# Minibinder variants against DNA damage-inducible protein I

The target was DNA damage-inducible protein I, or possibly one domain of it.

Target sequence: MFVELIYDKRNFAGLPGARETILNELTKRMQRIFPEAEVRVKPMMTLPAINTDASKHEKELISRTVQEMFEEADMWLTEE

Starting binder sequence: SNYHFKSPEERYLILSSFKLVLFALFAIAGLEGKSREERKRVLRRMRREFRRVISEVEASKGALSEEAKRGGLEALKEALRYIEELLAQ

Folding the sequences together gives this model.
């Protein structure tokens, strides 16, 4: 199984390390529900999307997980 | 390579913009099978939210670099255009 998050890099213009930070958190959350998942992130100048070979039921879990991840972004997207 | 926000206002604007673009696309995917009226109600709400966040970003002074402000507005406005196209159908 692979899960690839396409995100609009214009939202993070000038933010060093954004791709790696998103990849690390997404990998952590995806592997809790799908331990064998290969996780990718792809910054592009386009509307966001999720690309995956997952089944319909699995896609629902993936979508909820990504949604929860970004609802909690203040917990993992900041450094102190 | 950890990210660090320069201010609470920068953090609010960047996270609000990013979350909204992502949530809009998931919300639009969730409209499959909904009535036309329910789809339009959700899309009008999203249009209001995008207009609100765009206005907040445009009104900000000094919280975002000019590059971040321009890029964030481009992403928000592209998503808003998609929402408006769906409402026109």
């Amino acid at each position: 199984m692979f899960v690839e998050l396409i995100y609009d890099k214009r939202n993070f213009a000038g933010l060093p390390g954004a791709r790696e930070t998103i990849l690390n958190e997404l990998t952590k959350r995806m592997q809790r529900i799908f331990p064998e998942a290969e996780v990718r992130v792809k910054p592009m100048m386009t509307l966001p999307a999720i690309n995956t070979d997952a089944s319909k039921h699995e896609k629902e879990l993936i979508s909820r997980t990504v949604q929860e991840m970004f609802e909690e972004a203040d917990m993992w997207l900041t450094e102190e | 390579s950890n990210y660090h926000f320069k201010s609470p206002e920068e953090r609010y604007l960047i996270l609000s913009s990013f979350k909204l673009v992502l949530f809009a696309l998931f919300a639009i995917a969730g409209l499959e099978g909904k009535s036309r009226e329910e789809r339009k109600r959700v899309l009008r709400r999203m249009r209001r939210e995008f207009r609100r966040v765009i206005s907040e970003v445009e009104a900000s002074k000094g919280a975002l670099s000019e590059e971040a402000k321009r890029g964030g507005l481009e992403a928000l406005k592209e998503a808003l255009r998609y929402i408006e196209e769906l409402l026109a159908q």

All structures and binding effects described here were predicted by computation, and none was measured.

## Trial 1: H4N and A79L

Computationally, the binder carrying H4N and A79L bound less favorably than the starting design, which remained the baseline. Binder H4, in a loop, had only grazed target E79, and binder A79, in helix 3, had only grazed target L47. The variant could not be placed reliably on the target, so neither new contacts nor either mutation's share of the loss could be established.

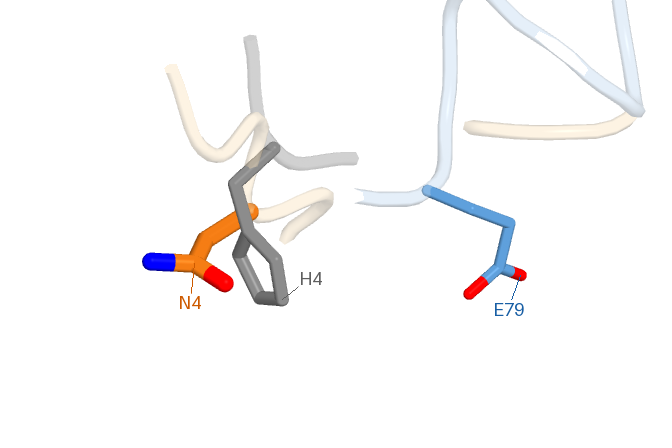
H4N and target E79, with the old side chain in gray, the new one in orange and the target in blue. These views use one predicted model apiece and draw its polar contacts as dashes; the text goes by what most predictions agree on, which may be fewer bonds.

## Trial 2: I14F and F18V

Relative to the baseline, I14F with F18V was predicted to strongly disfavor complex formation. In helix 1, binder I14 had rested against target F12 and L15, and binder F18 against target Y7, N11, F12 and F70. No dependable binding arrangement emerged. Reshaping both neighbors may have spoiled the fit to this largely hydrophobic patch, but their effects could not be separated.

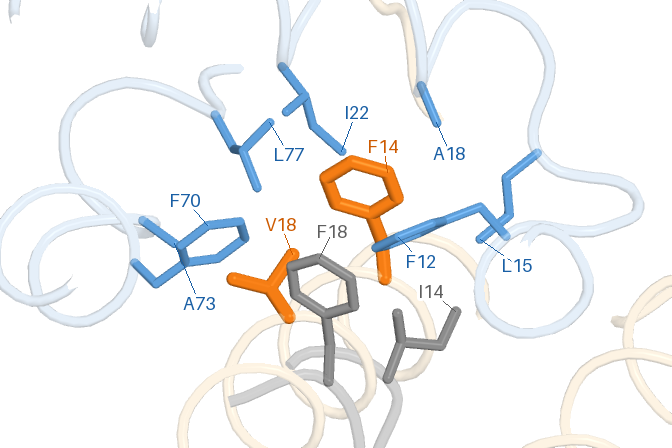
I14F and F18V with target F12, L15, A18, I22, F70, A73 and L77.

## Trial 3: L22H

With L22H, predicted affinity improved greatly over the baseline. Binder L22, in helix 1, had contacted target P48 and F70. Histidine kept both, reached target Y7 and D8, and hydrogen-bonded to the D8 backbone. Its flat, polar ring probably suited a site where hydrophobic side chains border an available backbone group, which leucine's side chain cannot satisfy. Nearby, binder K19 gained a salt bridge to target D74. L22H was carried forward.

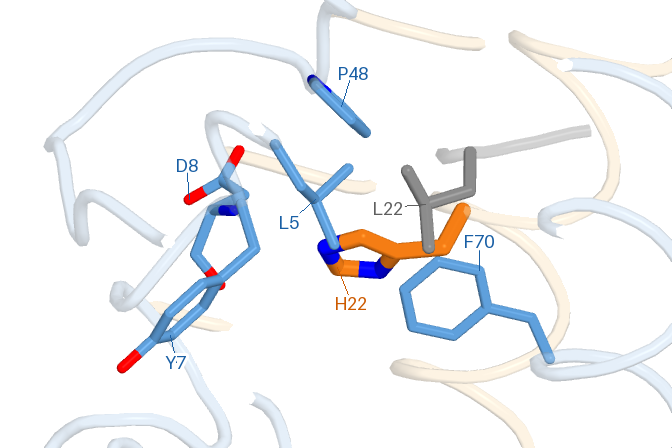
L22H among target L5, Y7, D8, P48 and F70.

## Trial 4: G71W

Once G71W was introduced, the modelled interaction persisted at about the baseline's strength. Binder G71, in helix 3, had made only marginal contact with target R10 and N11, whereas tryptophan lay against target R10 and M45. The added surface brought no evident benefit, and glycine was kept.

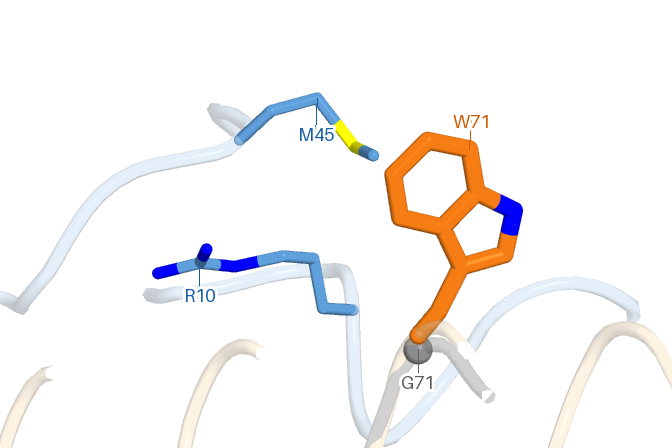
G71W beside target R10 and M45.

## Trial 5: S17Y

The binder carrying S17Y was computed to bind far less favorably than the baseline. Binder S17, in helix 1, had brushed target N11. Tyrosine made fuller contact with it, and binder Y3 gained target P16 and A18. These contacts did not explain the loss, although the ring may have been too bulky for the space beside target N11.

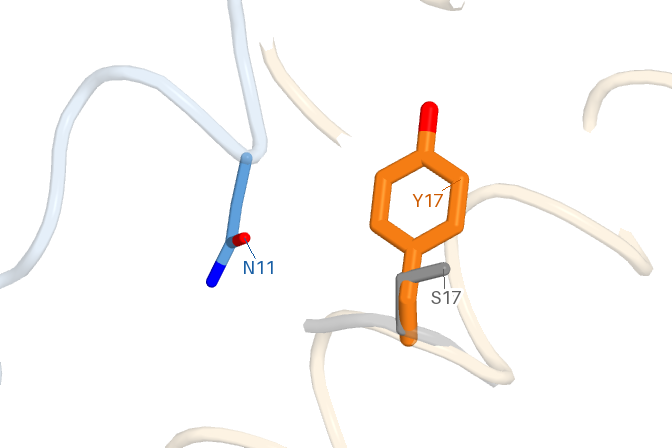
S17Y next to target N11.

## Trial 6: H4N and E10D

In the prediction, H4N with E10D disfavored complex formation relative to the baseline. Binder H4 had leaned on target E79, but asparagine found no lasting partner. Binder position 10, in helix 1, had no consistent target contact as either acid. The lost loop contact and aspartate's lower helix propensity were both possible causes, and neither was isolated.

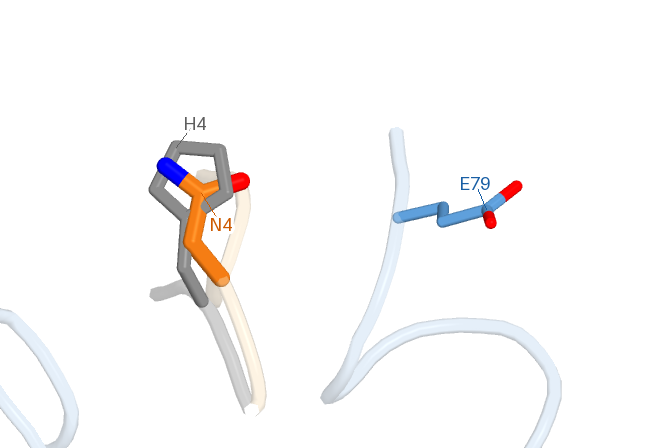
H4N near target E79.

## Trial 7: G72Y

Predicted affinity diminished with G72Y compared with the baseline. Binder G72, in helix 3, had scarcely reached target R10 and N11. Tyrosine engaged both and hydrogen-bonded to the backbone of target A13. Despite some gains elsewhere, binder L15 lost target L77 and binder F26 lost target F70, suggesting that making room for the ring disturbed the seating of helix 1.

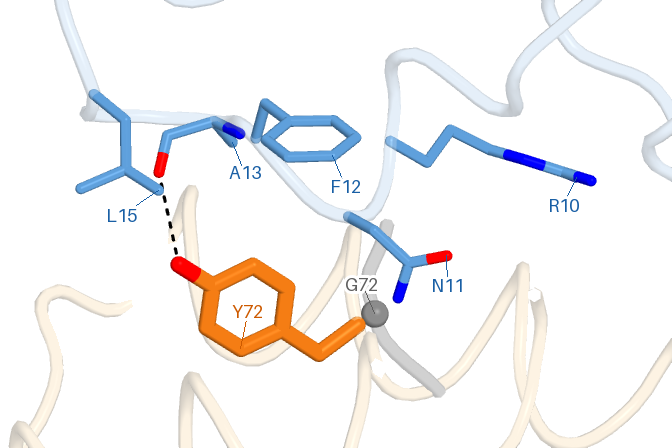
G72Y with target R10, N11, F12, A13 and L15.

## Trial 8: Y3N

After Y3N was introduced, the computed interaction stayed level with the baseline. Binder Y3, in the N-terminal loop, had contacted target F12, L15 and L77, and asparagine held none of them. Binder F5 picked up target L15, perhaps compensating in part. The tyrosine appeared dispensable, but the mutation was not adopted.

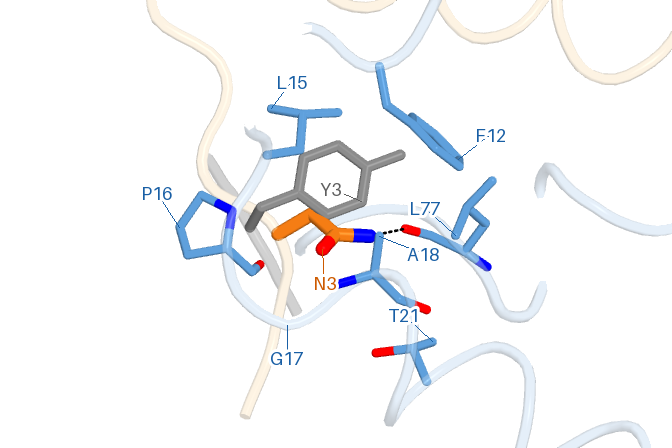
Y3N with target residues including F12, L15, P16 and L77.

## Trial 9: F18E and E78W

Computationally, the binder with F18E and E78W bound much less favorably than the baseline. Binder F18 had nestled among target F12, I22, F70 and L77. Binder E78, in helix 3, had formed a salt bridge with target R10 and touched target L47. The variant's placement was uncertain. Putting a charge in a hydrophobic patch and removing an ion pair could each have been costly.

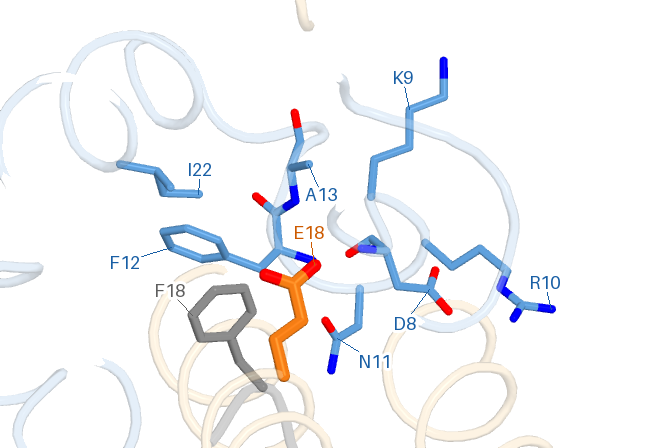
F18E, with the variant laid onto the earlier design's pose, near target D8 through A13 and I22.

## Trial 10: E74W

Relative to the baseline, E74W was predicted to disfavor complex formation sharply. Binder E74, in helix 3, had only skimmed target R10, and the variant yielded no trustworthy placement. So light a contact did not explain so large a loss. An acid near the arginine may have helped electrostatically, or tryptophan may not have fitted.

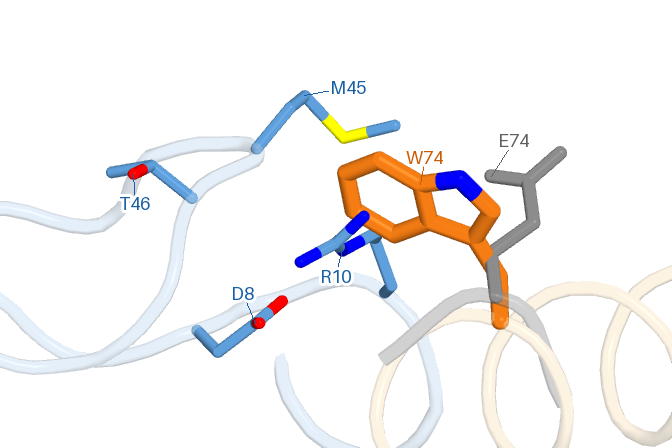
E74W, with the variant laid onto the earlier design's pose, near target D8, R10, M45 and T46.

## Trial 11: A68Y

With A68Y, expected affinity fell below the baseline. Binder A68, in helix 3, had lightly touched target R10 and N11. Tyrosine spread across target N11, F12 and A13 and hydrogen-bonded to the N11 backbone. The richer contacts left the decline unexplained, though it echoed the results for tyrosine at binder positions 17 and 72.

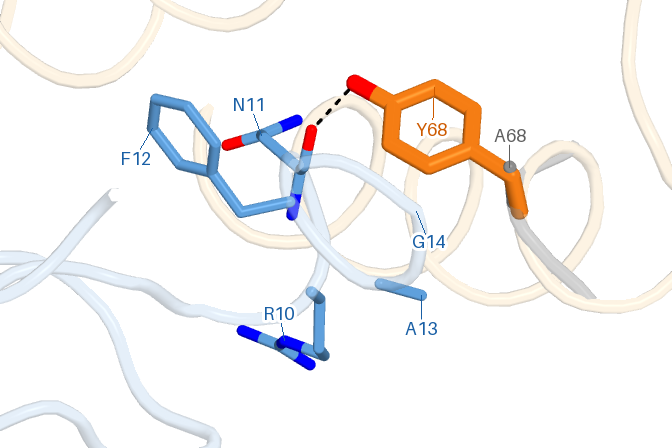
A68Y alongside target R10, N11, F12, A13 and G14.

## Trial 12: K19L

Once K19L was introduced, the modelled interaction became much weaker than the baseline's. Binder K19, in helix 1, had contacted target E71 and A73, with a hydrogen bond to the E71 backbone and a salt bridge to target D74. Leucine touched target F70 and E71 but made neither polar link. This acidic stretch apparently rewarded a charged hydrogen-bond donor more than extra hydrophobic surface.

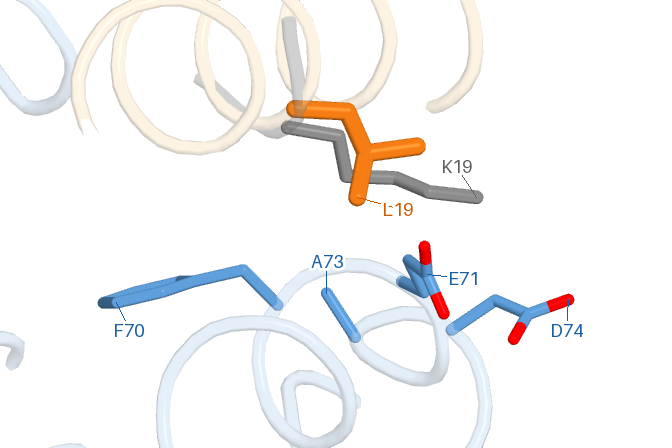
K19L facing target F70, E71, A73 and D74.

## Trial 13: F18V and F23V

The binder carrying F18V and F23V was computed to bind far more favorably than the baseline. In helix 1, binder F18 had contacted target F12, I22, F70 and L77, whereas valine met target N11, F12 and F70. At binder position 23, valine kept target Q67 and E71 and added F70. Binder I14, L15 and V21 also gained contacts, so the smaller side chains may have let the helix settle better.

Neither mutation could be credited alone, and F18V had fared very poorly alongside I14F before H22 was present. Both valines joined L22H in the baseline.

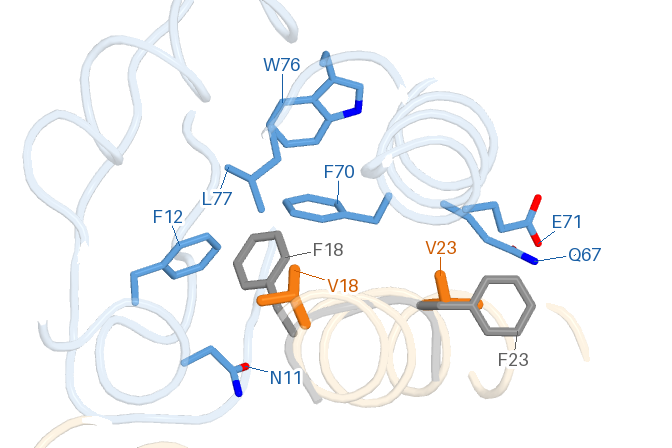
F18V and F23V with target N11, F12, Q67, F70, E71, W76 and L77.

## Trial 14: V18Y

Against the new baseline, V18Y strongly disfavored complex formation in the prediction. Tyrosine retained the valine's contacts with target N11, F12 and F70 and extended to target A73 and L77. Phenylalanine had been accommodated here earlier, but this version of the interface seemed to prefer a compact side chain. Burying the hydroxyl may have added a cost.

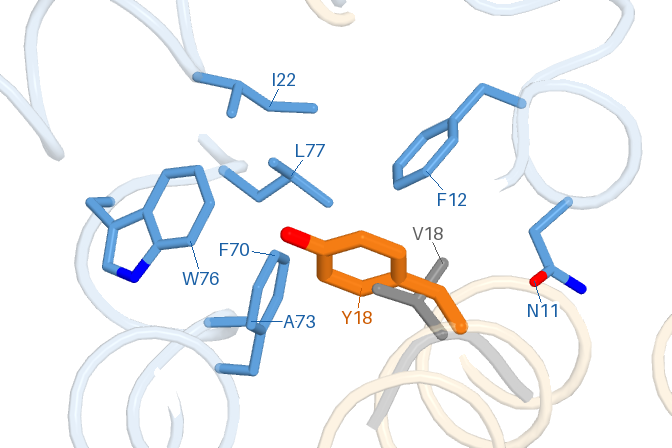
V18Y among target N11, F12, I22, F70, A73, W76 and L77.

## Trial 15: H4K

H4K retained roughly the baseline's predicted affinity. Binder H4 had touched and hydrogen-bonded to target E79, while lysine merely brushed target T78. The link to E79 therefore seemed to matter little, which made its loss a less convincing explanation for trial 6. Histidine was kept.

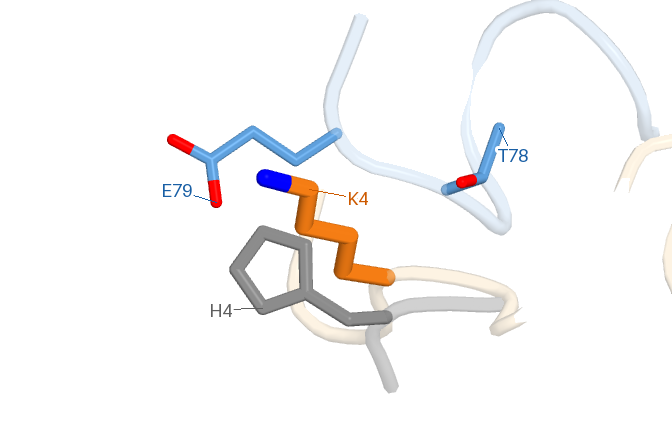
H4K beside target T78 and E79.

## Trial 16: L25P

With L25P in place, the predicted interaction strengthened over the baseline. Binder L25, in helix 1, had contacted target L47 and P48. Proline kept only P48, and binder Y82 gained contact with target L47. Proline usually destabilizes helices because it lacks a backbone amide hydrogen, but its compact ring may have fitted this target loop better. The contacts did not settle the cause. L25P was carried forward.

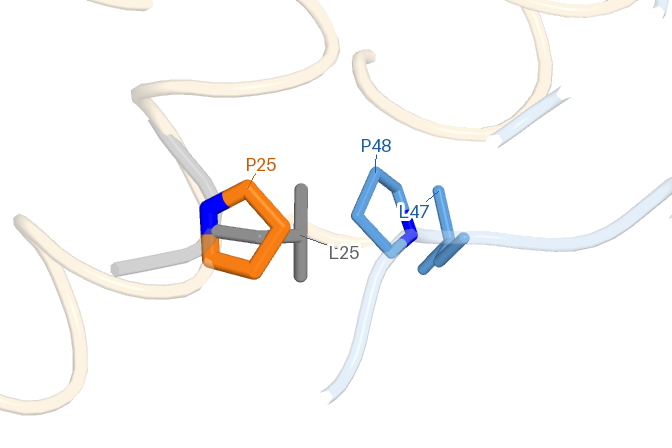
L25P against target L47 and P48.

## Trial 17: S1N and H22V

Computationally, the binder carrying S1N and H22V bound far less favorably than the baseline. Binder S1, at the N-terminus, had hydrogen-bonded to the backbone of target L77 and contacted target E79, whereas asparagine only grazed E79. Binder H22 had engaged target Y7, D8, N11, F12, P48 and F70. Valine kept just P48 and F70 and lost the hydrogen bond to the D8 backbone. Given trial 3, H22V was the likelier cause, although it was not tested alone.

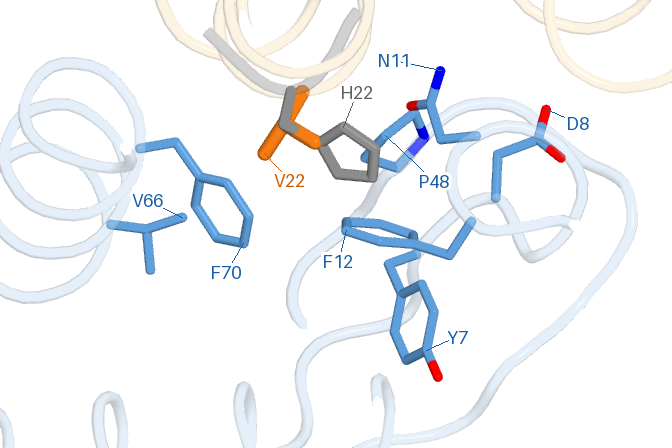
H22V with target Y7, D8, N11, F12, P48, V66 and F70.

## Trial 18: S1A

Relative to the baseline, S1A left predicted complex formation essentially unaffected. The serine's links to target L77 and E79 gave way to a hydrogen bond from the alanine's backbone to target T21. The binder's terminus seemed able to change partners at little cost, and serine was kept.

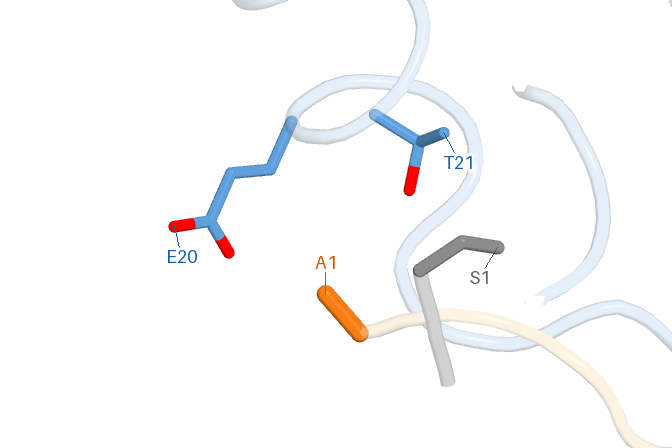
S1A, with the old binder laid onto the new pose, near target E20 and T21.

## The final design

The best design carried F18V, L22H, F23V and L25P. It was predicted to bind far better than the starting design, and its interface was modelled with confidence.

Final binder sequence: SNYHFKSPEERYLILSSVKLVHVAPFAIAGLEGKSREERKRVLRRMRREFRRVISEVEASKGALSEEAKRGGLEALKEALRYIEELLAQ

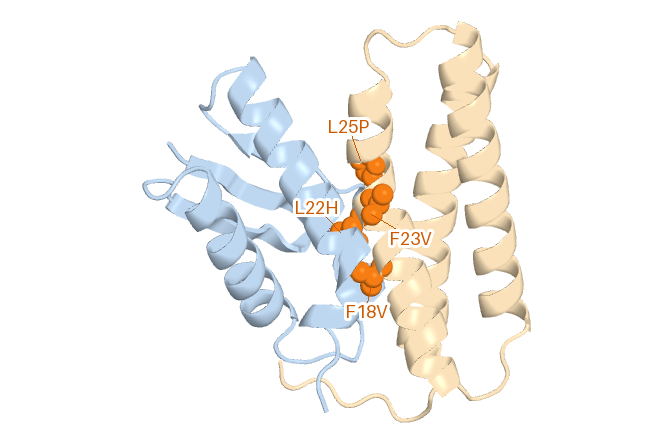
The whole final complex, with the target in pale blue, the binder in pale orange and side chains that differ from the start as orange spheres.

## What the predictions favored for this target

Binder helix 1 carried most of the interface. Its L15, V18, V21, V23, P25 and F26 covered a largely hydrophobic surface that included target F12, P48, I50, V66, F70 and L77. The predictions favored compact side chains at three of these positions: valines at 18 and 23, supported as a pair, and proline at 25.

Two polar binder residues clearly outperformed leucine. Position 22 favored histidine, whose ring could both pack and hydrogen-bond to the backbone of target D8, and position 19 favored a positive charge directed at target D74. In helix 3, the predictions favored keeping binder E74 and E78 acidic near target R10, although each was replaced only by tryptophan, and E78 never alone.

The substitutions to avoid were tyrosine at binder positions 17, 18, 68 and 72, tryptophan at 74, aliphatic residues at 19 and 22, and probably a charge at 18. Single mutations at binder positions 1, 3, 4 and 71 made little difference. Added bulk often made new contacts without improving predicted binding, which appeared to depend more on close fit and well-placed polar groups.